Side-chain changes in a minibinder against a Hyphomicrobium ferredoxin domain

The surface this binder covers is a largely acidic patch of short helices and loops, with prolines and an exposed leucine among the carboxylates. It belongs to a 2Fe-2S ferredoxin-type domain-containing protein from an unclassified Hyphomicrobium. The minibinder, 66 residues long, lays its first two helices against it. Every structure and every effect on binding described here comes from computation, not experiment.

Target sequence: MKIHIYLADGSHFQREAIAGLRLLDLLRMYGFPVKAECGGACVCGTCHIRIPERWQHVLPPPTDEELAKLDDIPTADEASRLACQIETTNEMDGLEFEIQPDSLVQTYWVAG

Starting binder sequence: SRAAVQRIIRRYVYHARRMRYSPEEMEGYEDRVLASIRKHAPDLSAGEFDRVAARVRRALLEVLQQ

Co-folded model of the target and the binder:
Amino acid sequence: MKIHIYLADGSHFQREAIAGLRLLDLLRMYGFPVKAECGGACVCGTCHIRIPERWQHVLPPPTDEELAKLDDIPTADEASRLACQIETTNEMDGLEFEIQPDSLVQTYWVAG
Amino acid sequence: SRAAVQRIIRRYVYHARRMRYSPEEMEGYEDRVLASIRKHAPDLSAGEFDRVAARVRRALLEVLQQ
């Protein structure tokens, strides 16, 4: 299946994905410079993405843990999710989401 | 700050609509919203917190009625 990744500057990337992966792991696999501080454990307040309303309905609601982590993000709103909390499914073919600036290595002068 | 409180309320209420909670489960959810507000806006006066709590209760009751 295909996913559409957007950056805040309007850049758009189309990538192949398979069901059963966390969005965080997909982003890291493709070399997006997302902060790796959570290590994928369960504390990924650094993997902030925004999911358009039309795609929210194919996602499970956030758990209490995800909501608590989103509370620590001043810019989080109704569209906000954590990429480490979303596992891909076949219903997500064509999924669109935007990586929030606070998820990227702050130096946008990314060393690679 | 007031902006952070509003964002917390909107996000929790938005997701509550999808959770299909019983009234008892919603009471627990309400407690979690208020705990988050205390943590992220600890400078609210008792009166301000009471107004925020009333707003949260009203919003979540509306979700239960849908």

At the outset, the binder's first helix runs past target Pro74, Glu78 and Pro61, its second faces target Asp64 and Asp72, and both reach target Leu67 and Asp71. All changes are in the binder; residues mentioned with numbers of 53 or above belong to the target. Each candidate is built on, and compared with, the baseline, meaning the best design up to that point.

1. Take p.Arg18Met. It is predicted to hurt binding badly. Binder Arg18, in the first helix, rests on target Pro61 and hydrogen-bonds to the backbone of Gln56 and Leu59, though it sits near the like charge of Arg81. Methionine cannot donate those bonds, which may matter here, but the variant cannot be placed reliably on the target. The starting design remains the baseline.

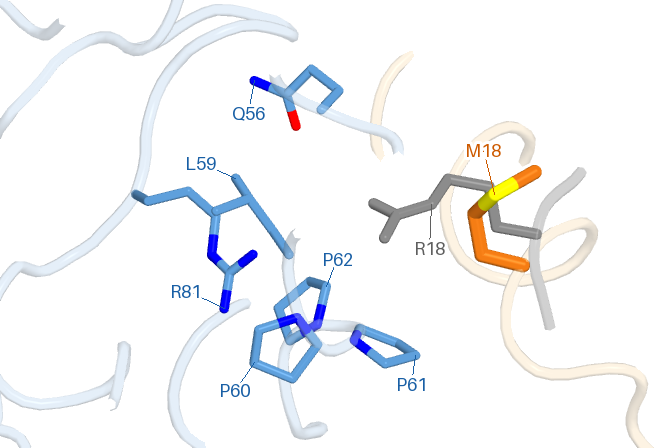
The p.Arg18Met site near target Gln56, Leu59, Pro61 and Arg81, with the old side chain gray, the new one orange and target residues blue. Throughout, dashed lines are the polar contacts of just the one model drawn; the discussion ignores those that don't recur across predictions.

2. Predicted affinity for the p.Arg18Trp variant goes down. An indole could in principle stack on target Pro61, but it is a rigid substitute for a flexible, polar side chain that reaches the target backbone. Again there is no trustworthy model of the complex to inspect, and Arg18 stays.

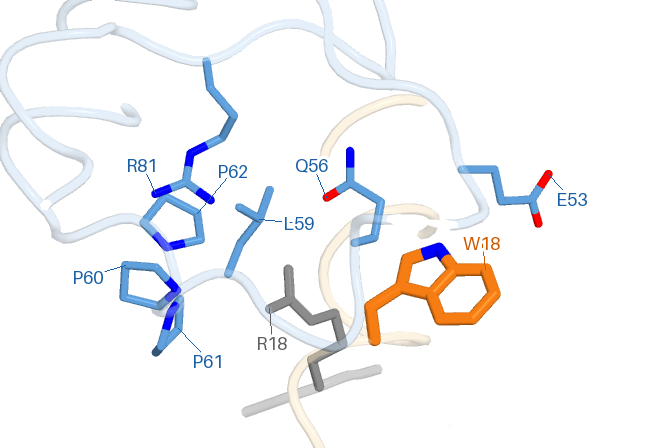
The p.Arg18Trp site with target Glu53, Gln56, Pro61 and Arg81.

3. Introduced together, p.Arg10Val + p.Arg11Lys are neutral for predicted binding. In the first helix, Val10 still touches target Glu78 but gives up the salt bridge. Lys11 keeps the bridge to Asp71, trades a backbone hydrogen bond at Ala76 for one at Leu67, and lies along Leu70, Asp77 and Glu78. Binder His15 gains a bond to the Glu78 backbone. Gains and losses may cancel, and neither change is kept.

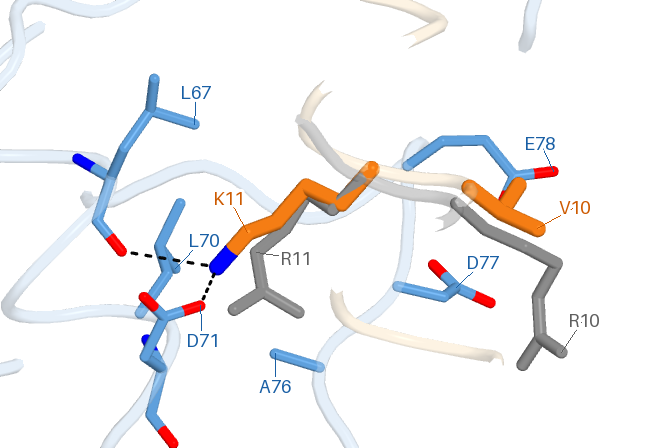
Changes p.Arg10Val + p.Arg11Lys beside target Leu67, Asp71, Asp77 and Glu78.

4. The p.Tyr12Arg change greatly boosts predicted affinity. Tyr12, midway along the first helix, lies against target Leu67 and hydrogen-bonds to Asp71. Arginine keeps the leucine contact and turns the neutral bond into a salt bridge, while binder Ile8 settles onto Asp71 and His15 onto Leu67. A long aliphatic stem with a charged tip seems well matched to a leucine beside a carboxylate. This becomes the baseline.

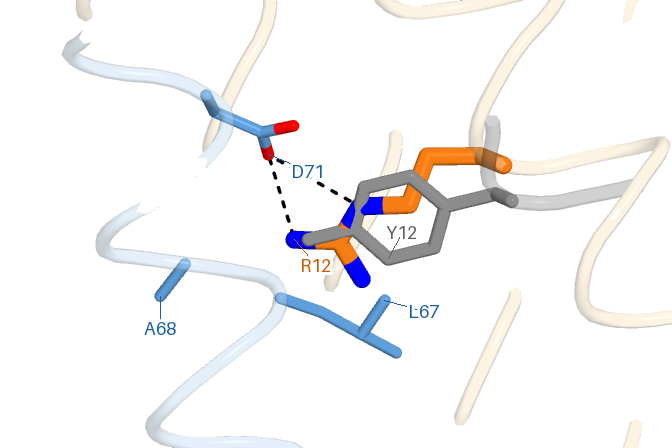
Change p.Tyr12Arg facing target Leu67, Ala68 and Asp71.

5. If p.Arg7Phe + p.Ser36Asn are introduced, the computed verdict is severe impairment. In the baseline, Arg7 on the first helix leans on target Pro74 and bonds to its backbone, and Ser36 on the second bonds to Asp71. Phenylalanine has no side-chain donor, and asparagine needs more room than serine. With the binding mode uncertain and both changed at once, I cannot assign the blame. The pair is dropped.

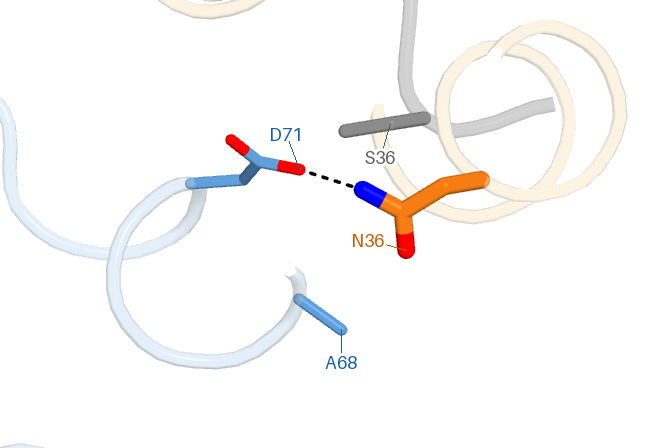
The p.Ser36Asn site next to target Ala68 and Asp71.

6. With p.Met19Asp + p.Asp43Glu, modelled binding improves over the baseline. Asp19, late in the first helix, touches target Pro61 as methionine did, and loop position 43 makes no lasting contact in either form. The differences appear elsewhere: binder Arg7 gains bonds to the backbone of Asp71 and Ile73, and Arg18 gains a salt bridge to Glu53. Meanwhile Arg18 loses its bond to the Gln56 backbone, and His40 loses one to the Asp71 backbone. A small resettling of the binder may explain the gain, but neither change can be credited alone. Both are carried forward.

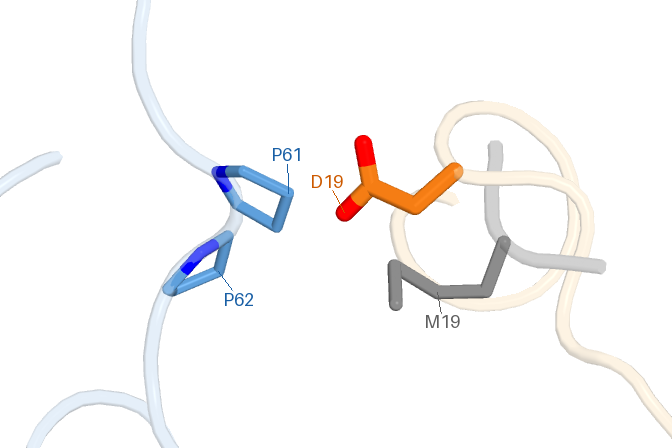
Change p.Met19Asp beside target Pro61 and Pro62.

7. Next comes p.Ile8Ala + p.Ser36Gly, which is predicted to hurt binding severely. Both shorten side chains that meet target Asp71: Ala8 only grazes it, and Gly36 loses the hydrogen bond. Binder Arg7 also lets go of Pro74 and the backbone of Asp71 and Ile73, although Arg11 picks up contact with Leu67. I suspect the fit around Asp71 loosens. The baseline stands.

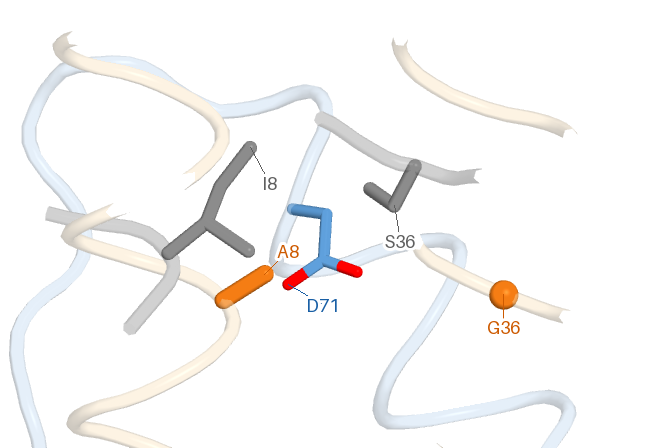
Changes p.Ile8Ala + p.Ser36Gly around target Asp71.

8. Predicted affinity for the p.Arg11Ile variant goes up. In this baseline, Arg11 salt-bridges to target Asp71, bonds to the Leu67 backbone and touches Leu70, Ala76 and Asp77. Isoleucine keeps only the packing against Ala76 and Asp77, so the contacts alone do not explain the gain. Perhaps, with Arg12 now pairing with Asp71, a compact hydrophobic group is cheaper to bury than another flexible cation. Ile11 joins the baseline.

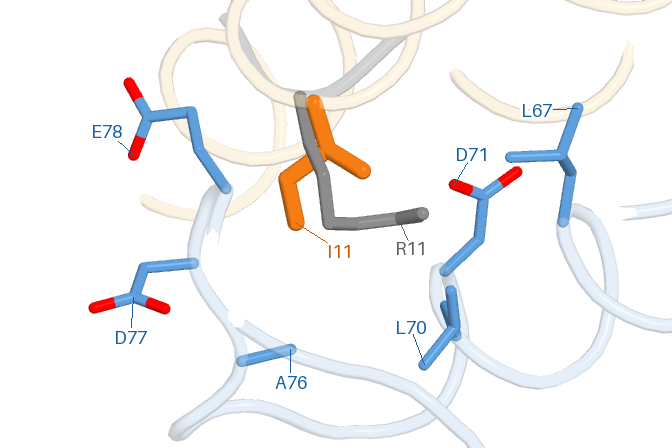
Change p.Arg11Ile among target Leu70, Asp71, Ala76 and Asp77.

9. Made in this binder, p.Arg18Lys + p.Arg32Lys amount to a neutral change in modelled binding. Lys32, on the second helix, reproduces arginine's packing and salt bridge with target Asp64. Lys18 loses the bridge to Glu53 and only brushes Gln56, which suggests that this ion pair contributes little. The baseline is unchanged.

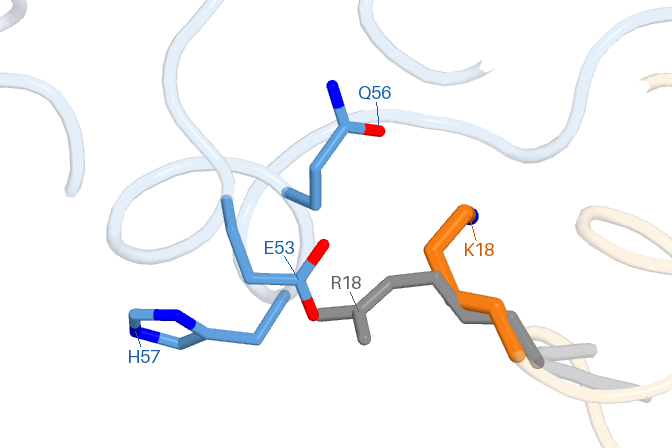
Change p.Arg18Lys near target Glu53, Gln56 and His57.

10. The p.Arg18Gln change spares predicted affinity. Glutamine also gives up the bridge to target Glu53 and makes only glancing contact with Gln56. As a single change, it indicates that this baseline needs no charge at position 18. The earlier losses with methionine and tryptophan could reflect a preference for polar residues, or the different contacts Arg18 made in the starting design. Arg18 is retained.

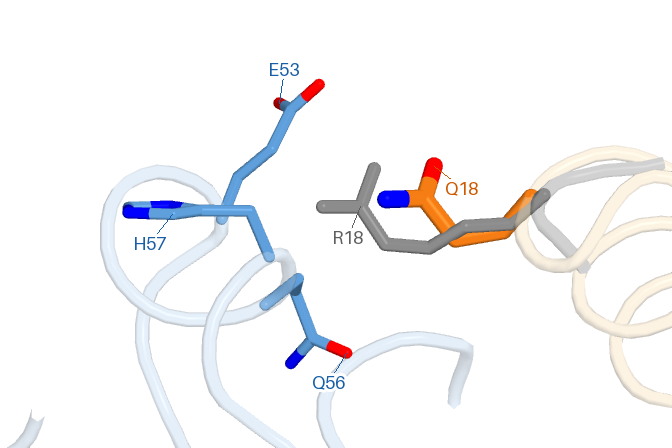
Change p.Arg18Gln near target Glu53, Gln56 and His57.

11. If p.Arg12Gly is introduced, the prediction is a large impairment. Glycine has nothing with which to cover target Leu67 or pair with Asp71, and it tends to destabilize a helix. Either effect could contribute, and the variant finds no dependable position on the target. Arg12 stays.

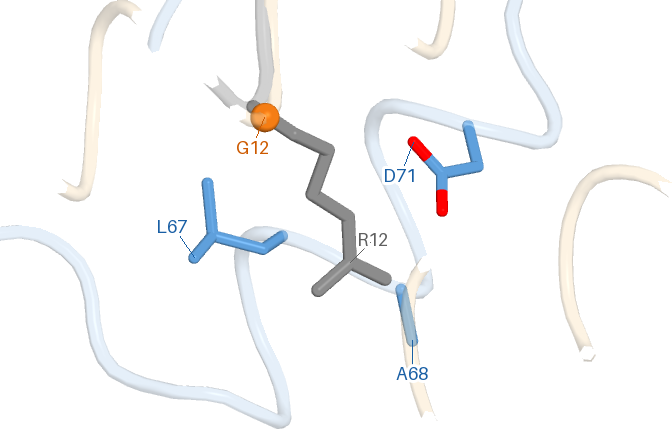
Change p.Arg12Gly, overlaid on the earlier design's pose, with target Leu67, Ala68 and Asp71.

12. With p.Arg18Met + p.Tyr29Arg, computed binding deteriorates sharply against the baseline. Met18 loses the bridge to target Glu53 and scarcely reaches Gln56, and binder Tyr14 loses its hydrogen bond to Glu53. On the second helix, Arg29 abandons the tyrosine's contact with Leu67 for a salt bridge to Asp64, already partnered by Arg32. Uncovering the leucine may be costly, but methionine at 18 has fared badly on its own, so the cause is ambiguous. Neither is kept.

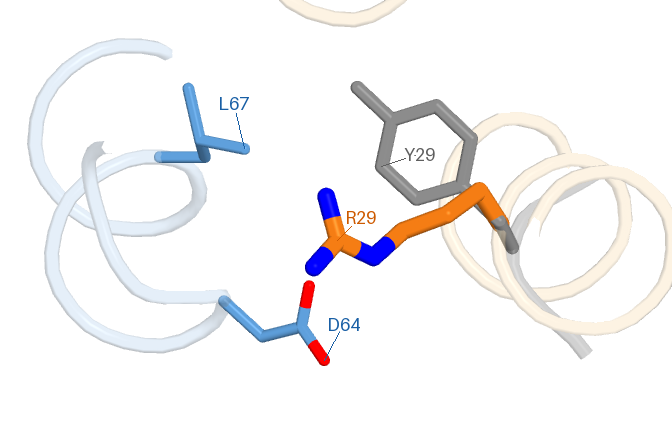
Change p.Tyr29Arg by target Asp64 and Leu67.

13. Now consider p.Arg10His. It makes no real difference to predicted binding. Histidine still lies against target Glu78 and replaces the salt bridge with a hydrogen bond. Together with the earlier valine candidate, this suggests that position 10 is permissive and its charge dispensable. The baseline keeps Arg10.

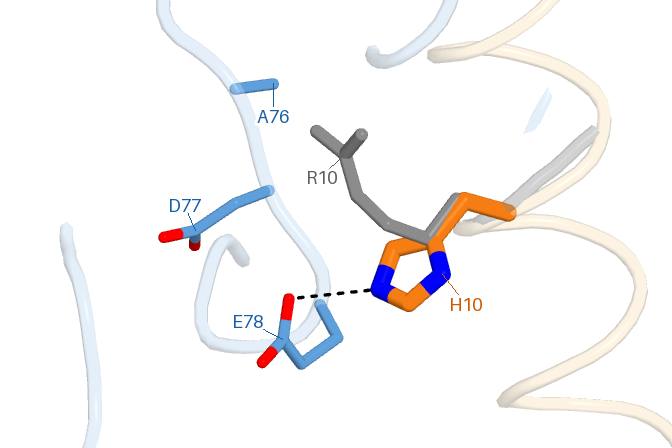
Change p.Arg10His alongside target Ala76, Asp77 and Glu78.

14. Predicted affinity for the p.Ile8Thr variant falls. Ile8 sits against target Asp71, whereas the smaller, more polar threonine hardly reaches it. Alanine lost the same contact, and this time no second change confuses the reading. Position 8 appears to need nonpolar bulk, even opposite an acidic residue, and isoleucine stays.

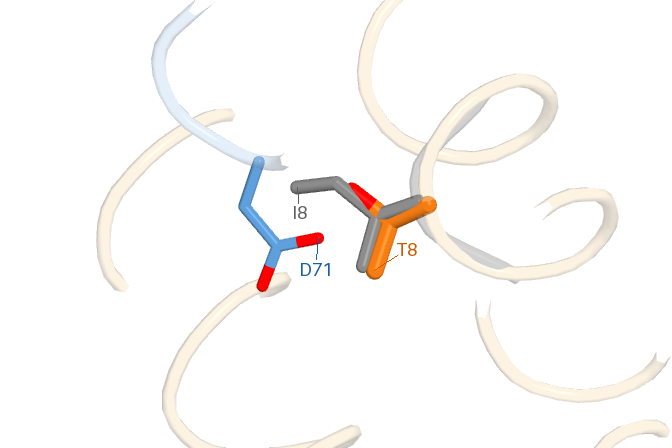
Change p.Ile8Thr opposite target Asp71.

15. Introduced as a pair, p.Ser22Thr + p.His40Asn are neutral for computed binding. Position 22 is in a loop and has no persistent target contact as either residue. On the second helix, Asn40 keeps histidine's hydrogen bond to target Asp72 but loses its contact with Asp71, which binder Ser36 now rests against. The pair is not adopted.

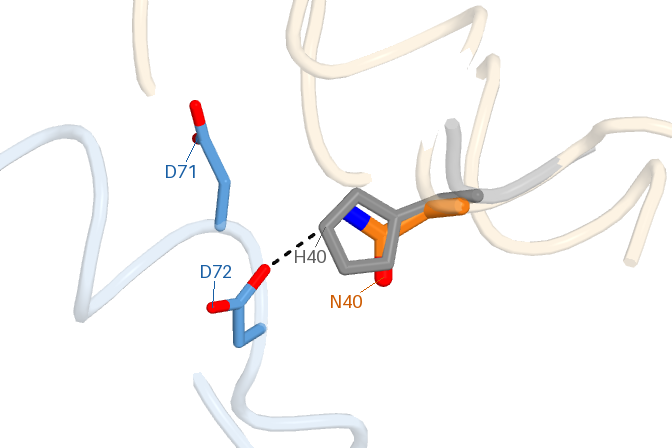
Change p.His40Asn beside target Asp71 and Asp72.

16. On its own, p.His40Asn leaves predicted affinity essentially intact. The contacts repeat: the bond to target Asp72 survives, and binder Ser36 closes against Asp71. An amide seems to serve as well as an imidazole here, and the loop change in the previous candidate was apparently masking nothing. His40 remains.

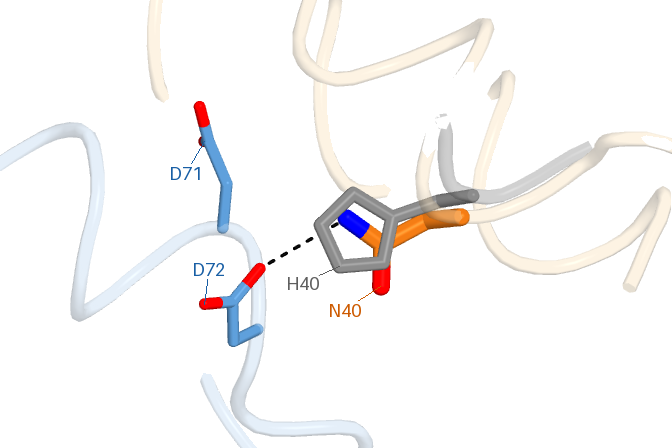
The single change p.His40Asn with target Asp71 and Asp72.

17. If p.Arg12Trp is introduced, the modelled verdict is impairment. Tryptophan spreads across target Asp64, Leu67 and Asp71, and binder Tyr29 gains contact with Asp64. But the salt bridge to Asp71 reverts to a neutral hydrogen bond, as with the original tyrosine. The broader contact does not seem to repay the lost charge pairing, and Arg12 is kept.

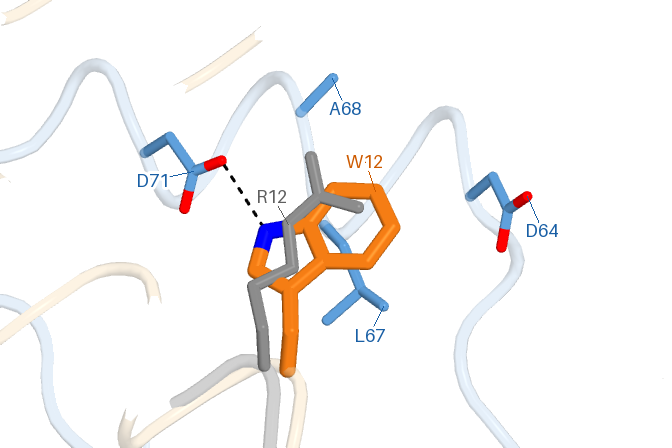
Change p.Arg12Trp across target Asp64, Leu67 and Asp71.

18. With p.Arg7Phe + p.Lys39Arg, predicted binding falls far below the baseline. Arg7 touches target Pro74 and bonds to the backbone of Asp71 and Ile73, while Lys39, on the second helix, salt-bridges to Asp72. Arginine at 39 preserves the charge, whereas phenylalanine cannot make Arg7's bonds. Both candidates carrying Phe7 lack a credible docked structure, making it the likelier cause, though it is never tested alone. The pair is discarded.

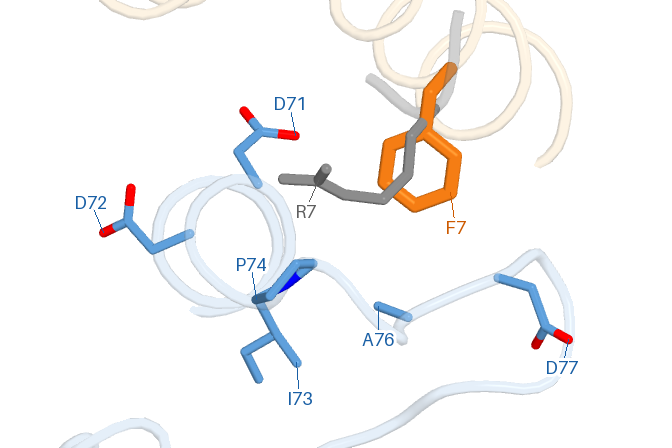
The p.Arg7Phe site near target Asp71, Ile73 and Pro74.

19. Consider p.Arg12Lys + p.Tyr14Leu. The pair is predicted to weaken binding greatly. Lys12 keeps the bridge to target Asp71 and the contact with Leu67, even adding a bond to that leucine's backbone. Leu14, in the first helix, still touches Glu78 but loses tyrosine's hydrogen bond to Glu53, and binder Tyr29 comes away from Leu67. These losses may account for the drop, or lysine may be a poorer fit than arginine despite its charge. The baseline stands.

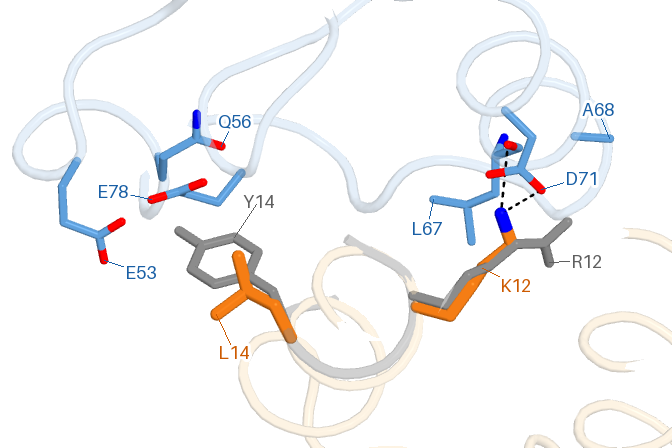
Changes p.Arg12Lys + p.Tyr14Leu with target Glu53, Leu67, Asp71 and Glu78.

The best design overall is candidate 8, which carries p.Arg11Ile + p.Tyr12Arg + p.Met19Asp + p.Asp43Glu. Its interface is modelled with confidence, and its predicted binding is far better than that of the starting design.

Final binder sequence: SRAAVQRIIRIRVYHARRDRYSPEEMEGYEDRVLASIRKHAPELSAGEFDRVAARVRRALLEVLQQ

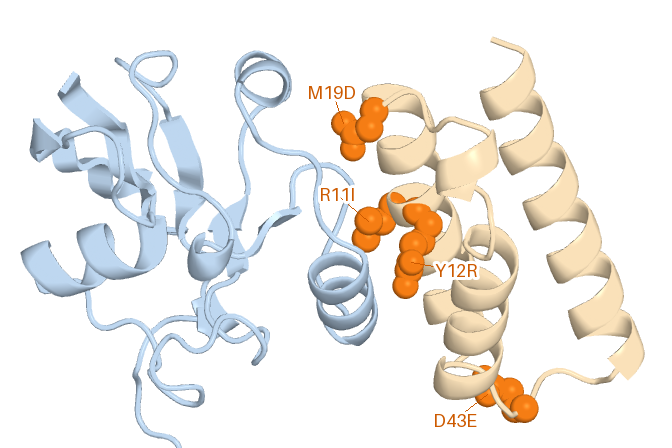
The final complex, with the target pale blue, the binder pale orange and the side chains that differ from the start as orange spheres.

What this target wants, as far as the predictions go, is a close fit around its Leu67 and Asp71. They favor arginine at binder position 12, covering the leucine and pairing with the aspartate, supported by nonpolar bulk at 8 and by isoleucine at 11 against target Ala76 and Asp77. They also favor keeping Arg7 on the target backbone beside Pro74, Tyr14 bonded to Glu53, Tyr29 on Leu67 and Ser36 bonded to Asp71, although those positions are only tested in paired changes. Asp19 and Glu43 likewise earn their place only as a pair.

The margins look more forgiving. Binder position 10 accepts histidine opposite target Glu78, position 40 accepts asparagine as a donor to Asp72, and position 32 appears to take either cation opposite Asp64. In the improved binder, position 18 tolerates a flexible polar residue, charged or not.

The predictions argue against glycine or aromatic residues at 12, smaller residues at 8, methionine or tryptophan at 18, and probably phenylalanine at 7. Nor do they favor adding positive charge indiscriminately to match this acidic surface: the same binder gains in predicted affinity from placing an arginine at 12 and then removing the one beside it.